Designing a nanobody against an AbiEii toxin

The target is the nucleotidyl transferase AbiEii toxin (Type IV TA system) from the Microgenomates group.

Target sequence: MPYLQILNDRQLDLIKGLDFLGGEVYLAGGTGLALQLGHRTSLDFDFYSKIRFDPQLLAASFQEKSKDLKINSIVKDTLILTVDGVSFSLFYYPYKMIGKKVKVESINVASIQDIAAMKLVAVAMRGKRRDFIDIYYLLKKYSLKDLLGFVKTKYPSFEEMMVLKGLIYFEDAEDEDLARGIKVLAKHFSWEDAKKKILQEVKRYQLAIIRK

Starting nanobody: QVQLQESGGGLVQAGGSLRLSCTTSGFDIKKSALSWFRQAPGEEREFVGEIISSRDYTRYADSVKGRFTISRDNAKNTFYLQMNSLKTEDTAVYYCARSKGWGPFPPNEAAADPWGQGTQVTVSS

Predicted complex (target, then binder):
């Protein structure tokens, strides 16, 4: 069941009016995960499309439908807006889907498996604290082996070692506080416990590889 | 404010080598990721390679793997692109840019901000 309570009223209003984006556009990122896990609030709507779109034309459609639109970026394959105070991004992203999209209000949301793969790749590059928090909650549902399998399926050429190195490099995330309005909803969440769990899972995974 | 400036472009014969520099300011070179892109006339900016400084890790587009190497000099606040075994199809304006730390593979130009002004590399046959 989608956890709509992770959204504020402006965010909910936004996703009720996005059916004009079409069936190829889907939500992912932290908000797409939080709608399915309910583990934290989330601010940004990061949308993806397997089909190229006209960013200028879509911006015009948003202009007609919103009270207050700020165009933050229009470039090839990318549209970044602030729609009635809510952050909206749309990217061309031609990677295959691992699982079926989930319908939430007027939008499609990527499967947990797809979002997990995308999160692990993001951490491989430069992880934010919220990305590590998301992975911590994913590890409550999936083994690290399963999560790495999703990466391999979605991104066959991506180096698994890059993911493993990123998962245990917390320094970039230590310099960063969660943005205002992002709150982990579990009563006893501990950033230190999350780091410890992730590190333990990486070590266990690497030991299992050596023993084979 | 983050600023980047490329230098070291020029004319080189096929099979030759060239080293580009990307001098940075307002940019913590040790905690940052930097991308090199290139753009031939009339074409889109194409990913060349990226260094993830916090992990001492580099990756490259297939078209340049084994020929190009990215490095850095922390004391000079400078990233380098060493280009060996140059081909005429490597002719382009080369840009350095700060990586945003998200994105697809290969990265596109939306995955980086800000950008340098670019430096021309011309490879003659």
């Amino acid at each position: 069941m989608p956890y709509l309570q992770i959204l504020n009223d402006r965010q909910l209003d936004l996703i009720k009016g996005l059916d004009f984006l079409g069936g190829e556009v889907y939500l992912a990122g932290g908000t797409g995960l939080a709608l399915q896990l309910g583990h934290r609030t989330s601010l940004d709507f990061d949308f993806y499309s397997k089909i190229r779109f006209d960013p200028q034309l879509l911006a015009a459609s948003f202009q007609e439908k919103s009270k207050d639109l700020k165009i933050n970026s229009i470039v090839k394959d990318t549209l970044i807006l602030t729609v009635d105070g809510v952050s909206f991004s749309l990217f061309y992203y031609p990677y295959k889907m691992i699982g079926k999209k989930v319908k939430v209000e007027s939008i499609n949301v990527a499967s947990i498996q797809d979002i997990a793969a995308m999160k692990l790749v993001a951490v491989a590059m430069r992880g934010k604290r919220r990305d590590f928090i998301d992975i911590y909650y994913l590890l409550k549902k999936y083994s690290l082996k399963d999560l790495l399998g999703f990466v391999k399926t979605k991104y066959p050429s991506f180096e698994e070692m890059m993911v493993l190195k990123g998962l245990i490099y917390f320094e970039d995330a230590e310099d960063e506080d969660l943005a205002r309005g992002i709150k982990v909803l579990a009563k006893h969440f501990s950033w230190e416990d999350a780091k410890k769990k992730i590190l333990q899972e990486v070590k266990r995974y690497q030991l299992a590889i050596i023993r084979k | 404010q983050v600023q980047l400036q490329e230098s070291g472009g020029g004319l080189v014969q096929a099979g030759g080598s060239l080293r580009l520099s990307c001098t940075t300011s307002g940019f913590d070179i040790k905690k940052s990721a930097l991308s090199w892109f290139r753009q031939a006339p009339g074409e889109e900016r194409e990913f060349v390679g990226e260094i993830i400084s916090s992990r001492d890790y580099t990756r490259y587009a297939d078209s340049v793997k084994g020929r190009f190497t990215i490095s850095r000099d922390n004391a000079k606040n400078t990233f380098y692109l060493q280009m060996n075994s140059l081909k005429t199809e490597d002719t382009a304006v080369y840009y350095c840019a700060r990586s945003k730390g998200w994105g697809p593979f290969p990265p596109n130009e939306a995955a980086a901000d800000p950008w340098g002004q670019g430096t021309q590399v011309t490879v003659s046959s």

All structures and binding effects here are model predictions, and experiments might show something different.

1. Problem: What does the substitution P104→I in the binder's CDR3 do? Solution: The modelled interaction is about the same, so the starting design remains the baseline. Proline rests against target Y93. Isoleucine also reaches target F91, but the added hydrophobic contact brings no evident benefit.

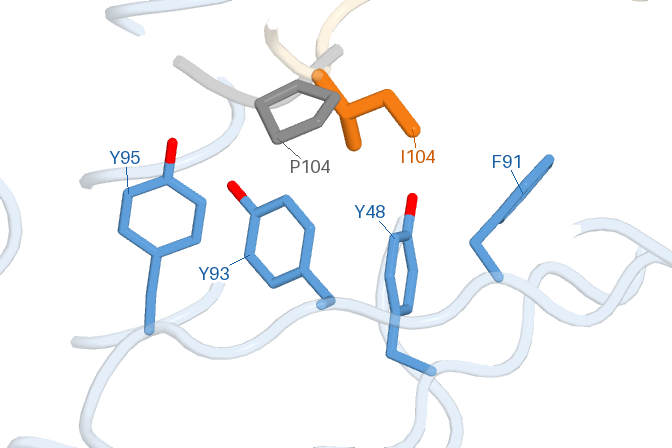
P104→I, with the old side chain gray, the new one orange, and target Y48, F91, Y93 and Y95 blue. These views use one predicted model apiece and draw its polar contacts as dashes; a bond that most other predictions lack is treated as absent in the text.

2. Problem: How does the binder fare with L34→I in CDR1 and I52→L in CDR2? Solution: The modelled interaction gets weaker, and the baseline stays. Binder L34 has no stable target contact, while I52 lies against target M125. Leucine's different branching may fit there less well, but the variant cannot be placed reliably, and either substitution could be responsible.

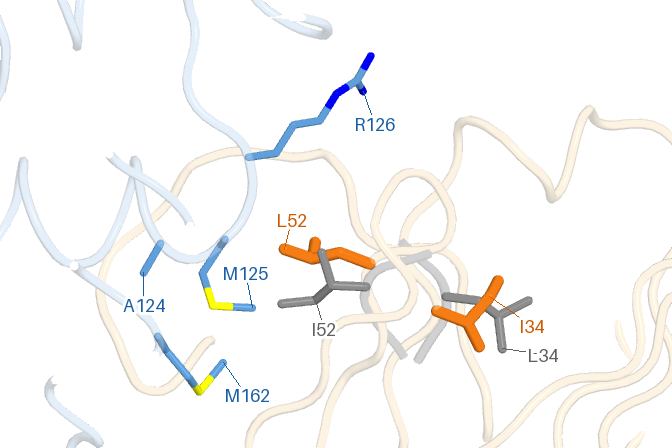
I52→L and L34→I, with target A124, M125, R126 and M162.

3. Problem: What if I52→L comes with T58→K in CDR2, plus N108→A and A111→V in CDR3? Solution: Again the modelled interaction weakens, and nothing is kept. Apart from I52, these binder positions offer only a glancing contact from N108 to target D77. The new geometry is uncertain, so I52→L is a recurring suspect rather than a proven cause.

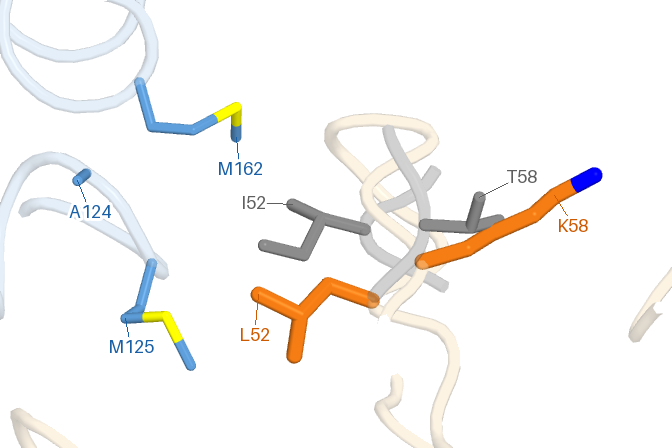
I52→L and T58→K, with target A124, M125 and M162.

4. Problem: Does A110→T alone, in CDR3, make a difference? Solution: It weakens the modelled interaction and is dropped. Binder A110 sits against target T78. Threonine's larger, branched side chain may crowd that spot, though no dependable structure confirms this.

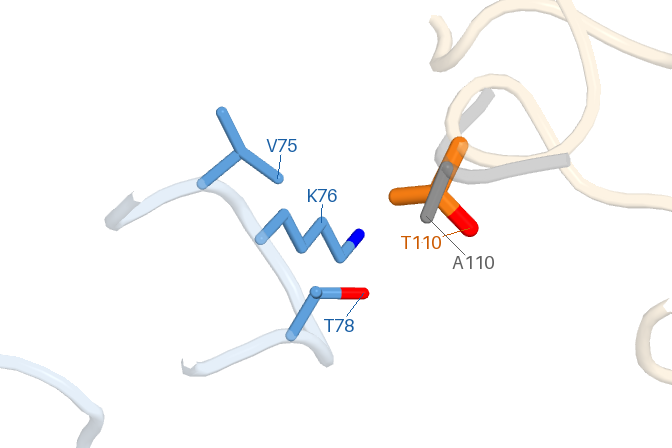
A110→T, with target V75, K76 and T78.

5. Problem: What follows from R55→K in CDR2 with P104→V in CDR3? Solution: The modelled interaction is weaker, so the baseline holds. Binder R55 hydrogen-bonds to the backbone of target V123 and A124, leans on Y169 and forms a salt bridge with D172. Lysine keeps the charge but probably cannot reproduce that network. The variant's placement is unresolved, and replacing the proline beside target Y93 may also matter.

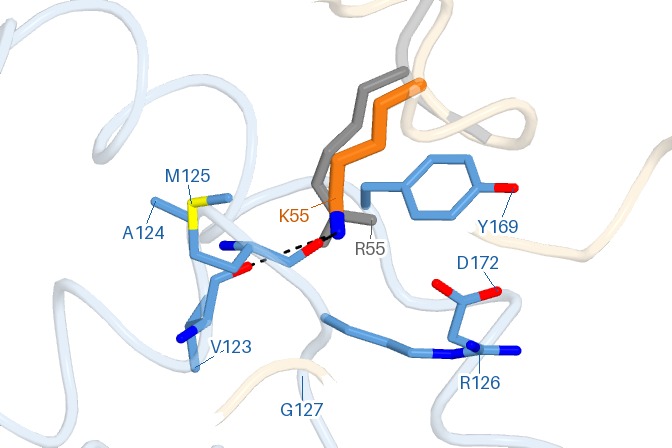
R55→K, with target V123, A124, Y169 and D172.

6. Problem: How about I52→L and S54→R in CDR2, with F105→P and P107→N in CDR3? Solution: This set weakens the modelled interaction and is discarded. In the baseline, binder S54 hydrogen-bonds to target D172, and F105 nestles among target Y95, V121, M125 and F158. Proline removes that aromatic ring and constrains the backbone, a plausible cost, but the combined substitutions and an uncertain structure prevent assigning blame.

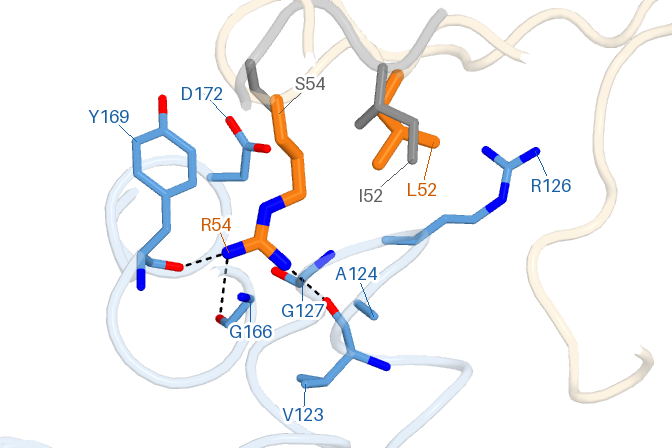
S54→R and I52→L, with target A124, R126, Y169 and D172.

7. Problem: What happens with Y57→V in CDR2 and W102→M in CDR3? Solution: The modelled interaction is essentially unchanged, and neither is adopted. Binder position 57 loses its hydrogen bond to target E159 and now only grazes M162. Position 102 leaves target F91 for a faint contact with I80. A new backbone hydrogen bond between binder S54 and target Y169 may offset these losses.

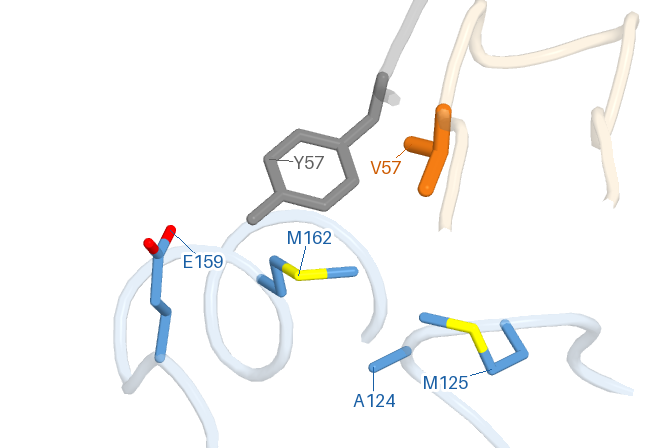
Y57→V, with target M125, E159 and M162.

8. Problem: Where do E50→S and R55→M in CDR2, with G101→V and E109→H in CDR3, lead? Solution: To a weaker modelled interaction, leaving the baseline in place. Binder E50, G101 and E109 only brush target M125, R126 and V75, respectively. Methionine cannot make R55's salt bridge to target D172, a possible explanation, although the new contacts cannot be read with confidence.

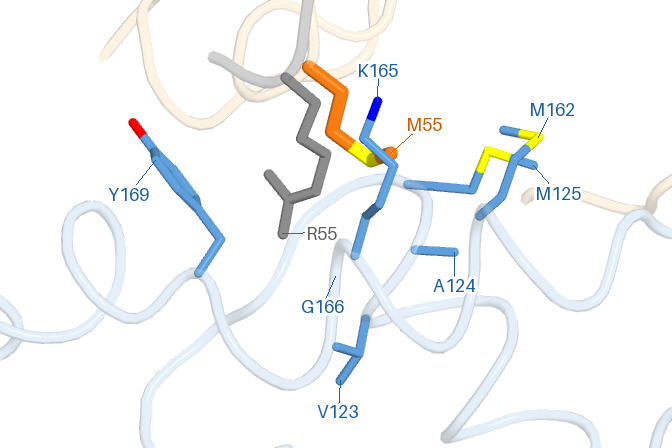
R55→M, with target V123, A124, M162 and Y169.

9. Problem: What is the effect of I52→K, S54→I and R55→I in CDR2, plus P106→L in CDR3? Solution: The modelled interaction gets weaker, and none carries forward. No trustworthy arrangement emerges, but the chemistry suggests a mismatch: a charge replaces the hydrophobic partner of target M125, while hydrophobic side chains replace the polar partners of target D172. Binder P106 only skims target Y95 in the baseline.

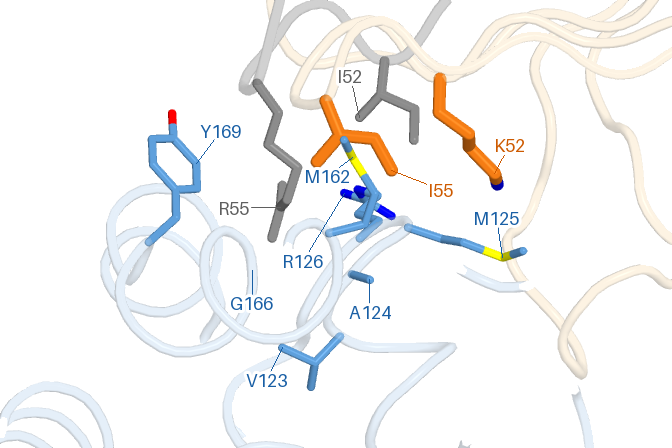
R55→I and I52→K, with target A124, M125, R126 and Y169.

10. Problem: How do K31→Q in CDR1, S54→W and Y57→R in CDR2, and P104→I in CDR3 work together? Solution: They weaken the modelled interaction and are set aside. Binder K31 hardly reaches target E171, and P104→I alone is neutral, so suspicion falls on CDR2. Tryptophan might be awkward beside target Y169 and D172, but the structure is too uncertain to tell.

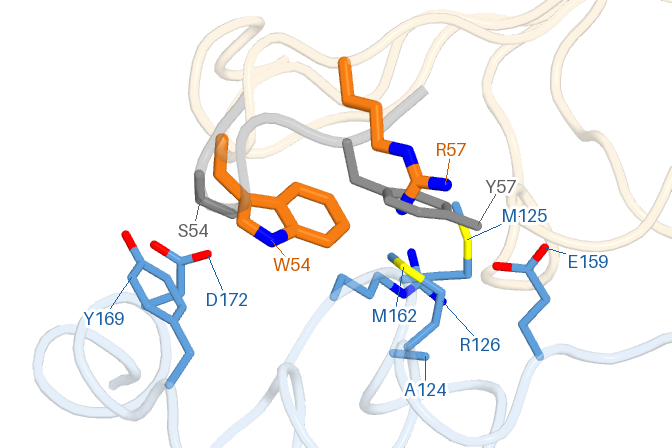
S54→W and Y57→R, with target E159, M162, Y169 and D172.

11. Problem: What comes of S54→R in CDR2 with W102→Y, P106→L and A111→F in CDR3? Solution: The modelled interaction gets stronger, and this becomes the baseline. Binder R54 replaces serine's hydrogen bond to target D172 with a salt bridge, despite lying near the positive target R126. Binder L106 meets target F91 and Y93, and F111 reaches target I80 and F91, where alanine has no lasting contact. Binder position 102 shifts from target F91 to K128, and binder F105 loses its backbone hydrogen bond to target Y95. Charge pairing and fuller coverage of the aromatic patch probably help, but no substitution is isolated. S54→R and P106→L also appear in the weaker sets of steps 6 and 9, so their partners seem to matter.

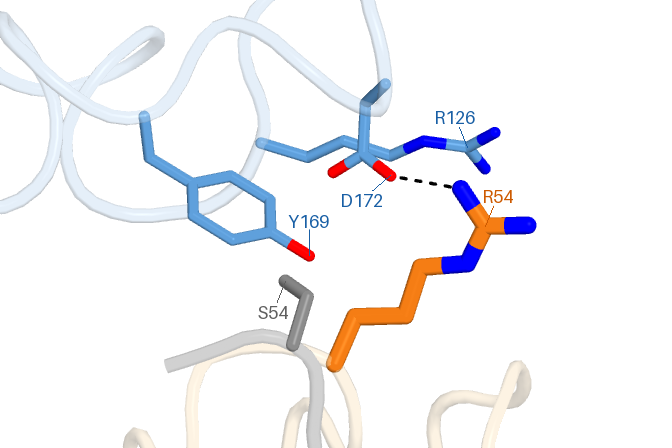
S54→R, with target R126, Y169 and D172.

12. Problem: How does G103→D in CDR3 change things? Solution: It strengthens the modelled interaction and joins the baseline. Glycine grazes target M125, and aspartate only grazes V121 and A122. The gains lie elsewhere: binder R55 hydrogen-bonds to the backbone of target M125, binder P104 settles against that methionine, and binder L106 reaches target Y48. Replacing a flexible glycine may favor a better-fitting loop shape.

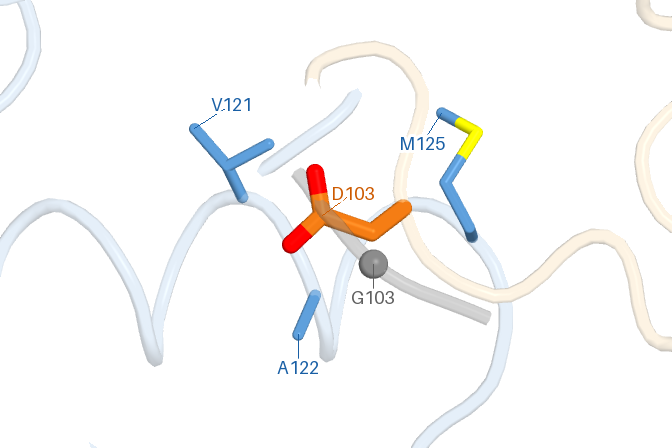
G103→D, with target V121, A122 and M125.

13. Problem: What does F105→L in CDR3 do? Solution: The modelled interaction becomes weaker, so F105 stays. Leucine still meets target Y95, V121, Y155 and F158 but misses Y93. Binder R55 loses its hydrogen bond to target M125, and binder Y102 and L106 lose target R126 and Y48, respectively. New contacts from binder R59 to target M125 and binder P104 to target A122 apparently fail to compensate. This aromatic pocket seems to prefer a full ring.

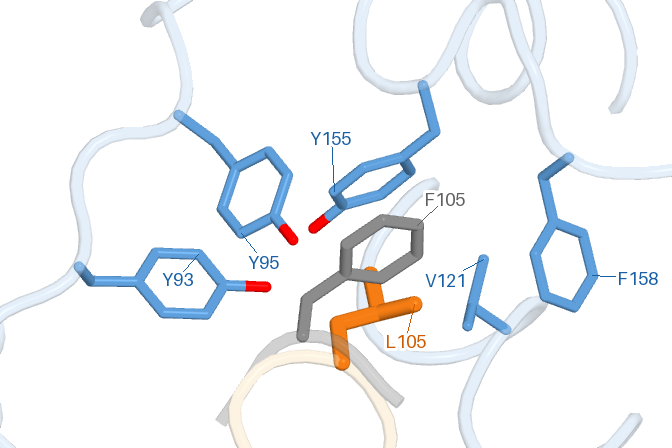
F105→L, with target Y93, Y95, V121, Y155 and F158.

14. Problem: What about S99→T and N108→S, both in CDR3? Solution: The modelled interaction grows stronger, and both enter the baseline. Neither position touches the target consistently before or after, and binder R55 loses its packing against target Y169. The contacts do not explain this gain.

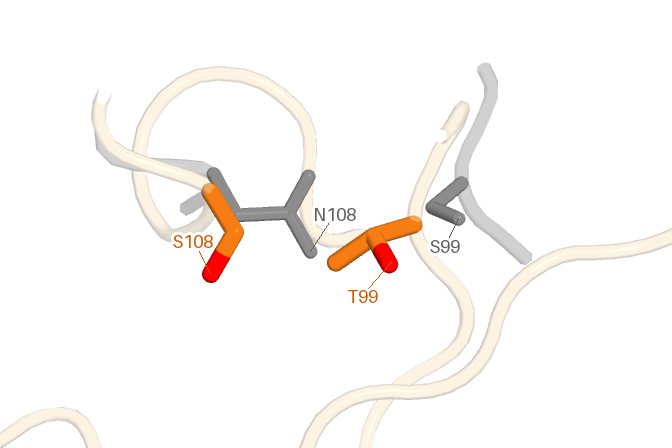
S99→T and N108→S, with no target residue close enough to be drawn.

15. Problem: How does the design respond to P104→F and P107→N in CDR3? Solution: The modelled interaction gets far weaker, and both prolines stay. In this baseline, binder P104 fits against target V121, M125 and F158, and phenylalanine loses V121. Binder position 107 trades packing against target D77 and F91 for a hydrogen bond to the K76 backbone. Binder R54 gains contacts with target Y169 and E171, but binder R55 and Y57 lose target M162 and F158, respectively. Added polar bonds seem a poor exchange for the lost packing.

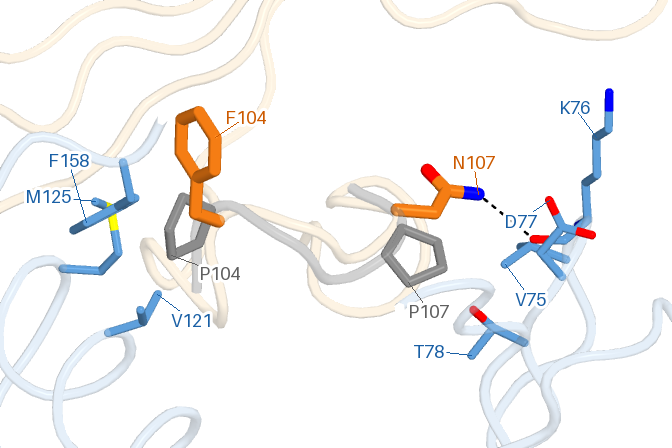
P104→F and P107→N, with target K76, D77, V121, M125 and F158.

16. Problem: What results from P107→L with F111→I in CDR3? Solution: A far weaker modelled interaction, so the baseline stands. Both original side chains rest on target F91, with proline also meeting D77, and neither replacement holds a target contact. Binder Y57 also loses target F158. New contacts from binder framework E44 to target K76 and binder D103 to target Y93 do not rescue the design. Uncovering F91 or loosening the loop may be the cause.

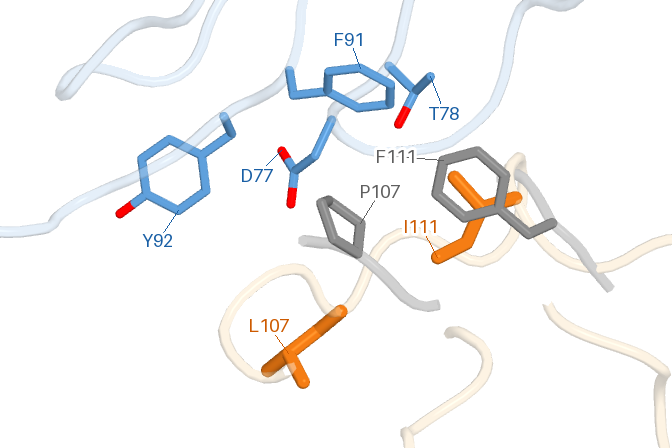
P107→L and F111→I, with target D77, T78, F91 and Y92.

The best design comes from step 14 and carries S54→R, S99→T, W102→Y, G103→D, P106→L, N108→S and A111→F. Its modelled interaction is far stronger than the starting design's, with moderate confidence in the predicted interface.

Final nanobody: QVQLQESGGGLVQAGGSLRLSCTTSGFDIKKSALSWFRQAPGEEREFVGEIISRRDYTRYADSVKGRFTISRDNAKNTFYLQMNSLKTEDTAVYYCARTKGYDPFLPSEAFADPWGQGTQVTVSS

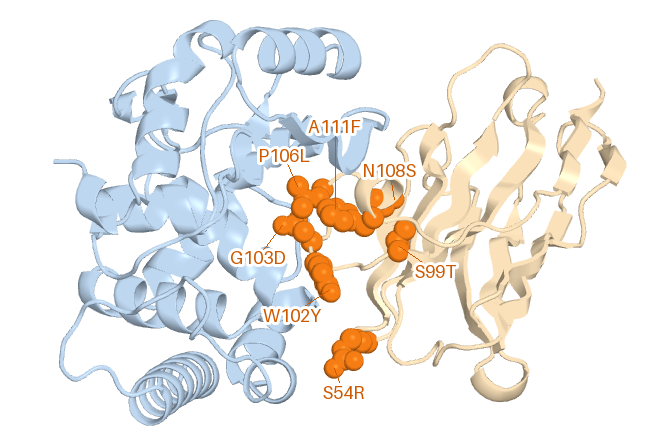
The final complex, with the target pale blue, the binder pale orange, and side chains that differ from the start as orange spheres.

The predictions favor a CDR3 that covers the target's hydrophobic surface. Binder F105 supplies an aromatic ring among target Y93, Y95, V121, Y155 and F158, while nonpolar binder L106, P107 and F111 gather around target F91. Small A110 suits the space beside target T78, and aspartate outperforms glycine at binder 103, apparently indirectly.

In CDR2, they favor hydrophobic I52 against target M125, positive R54 paired with target D172, and R55 hydrogen-bonding to the target backbone at A124. Binder positions 57, 102 and 104 tolerate some change in the starting design, though all pack against the target in the final one.

The predictions argue against leucine at 105 and threonine at 110, each tested alone. Less conclusively, because the evidence comes from combined substitutions, they also argue against replacing I52, R55, P107 or F111.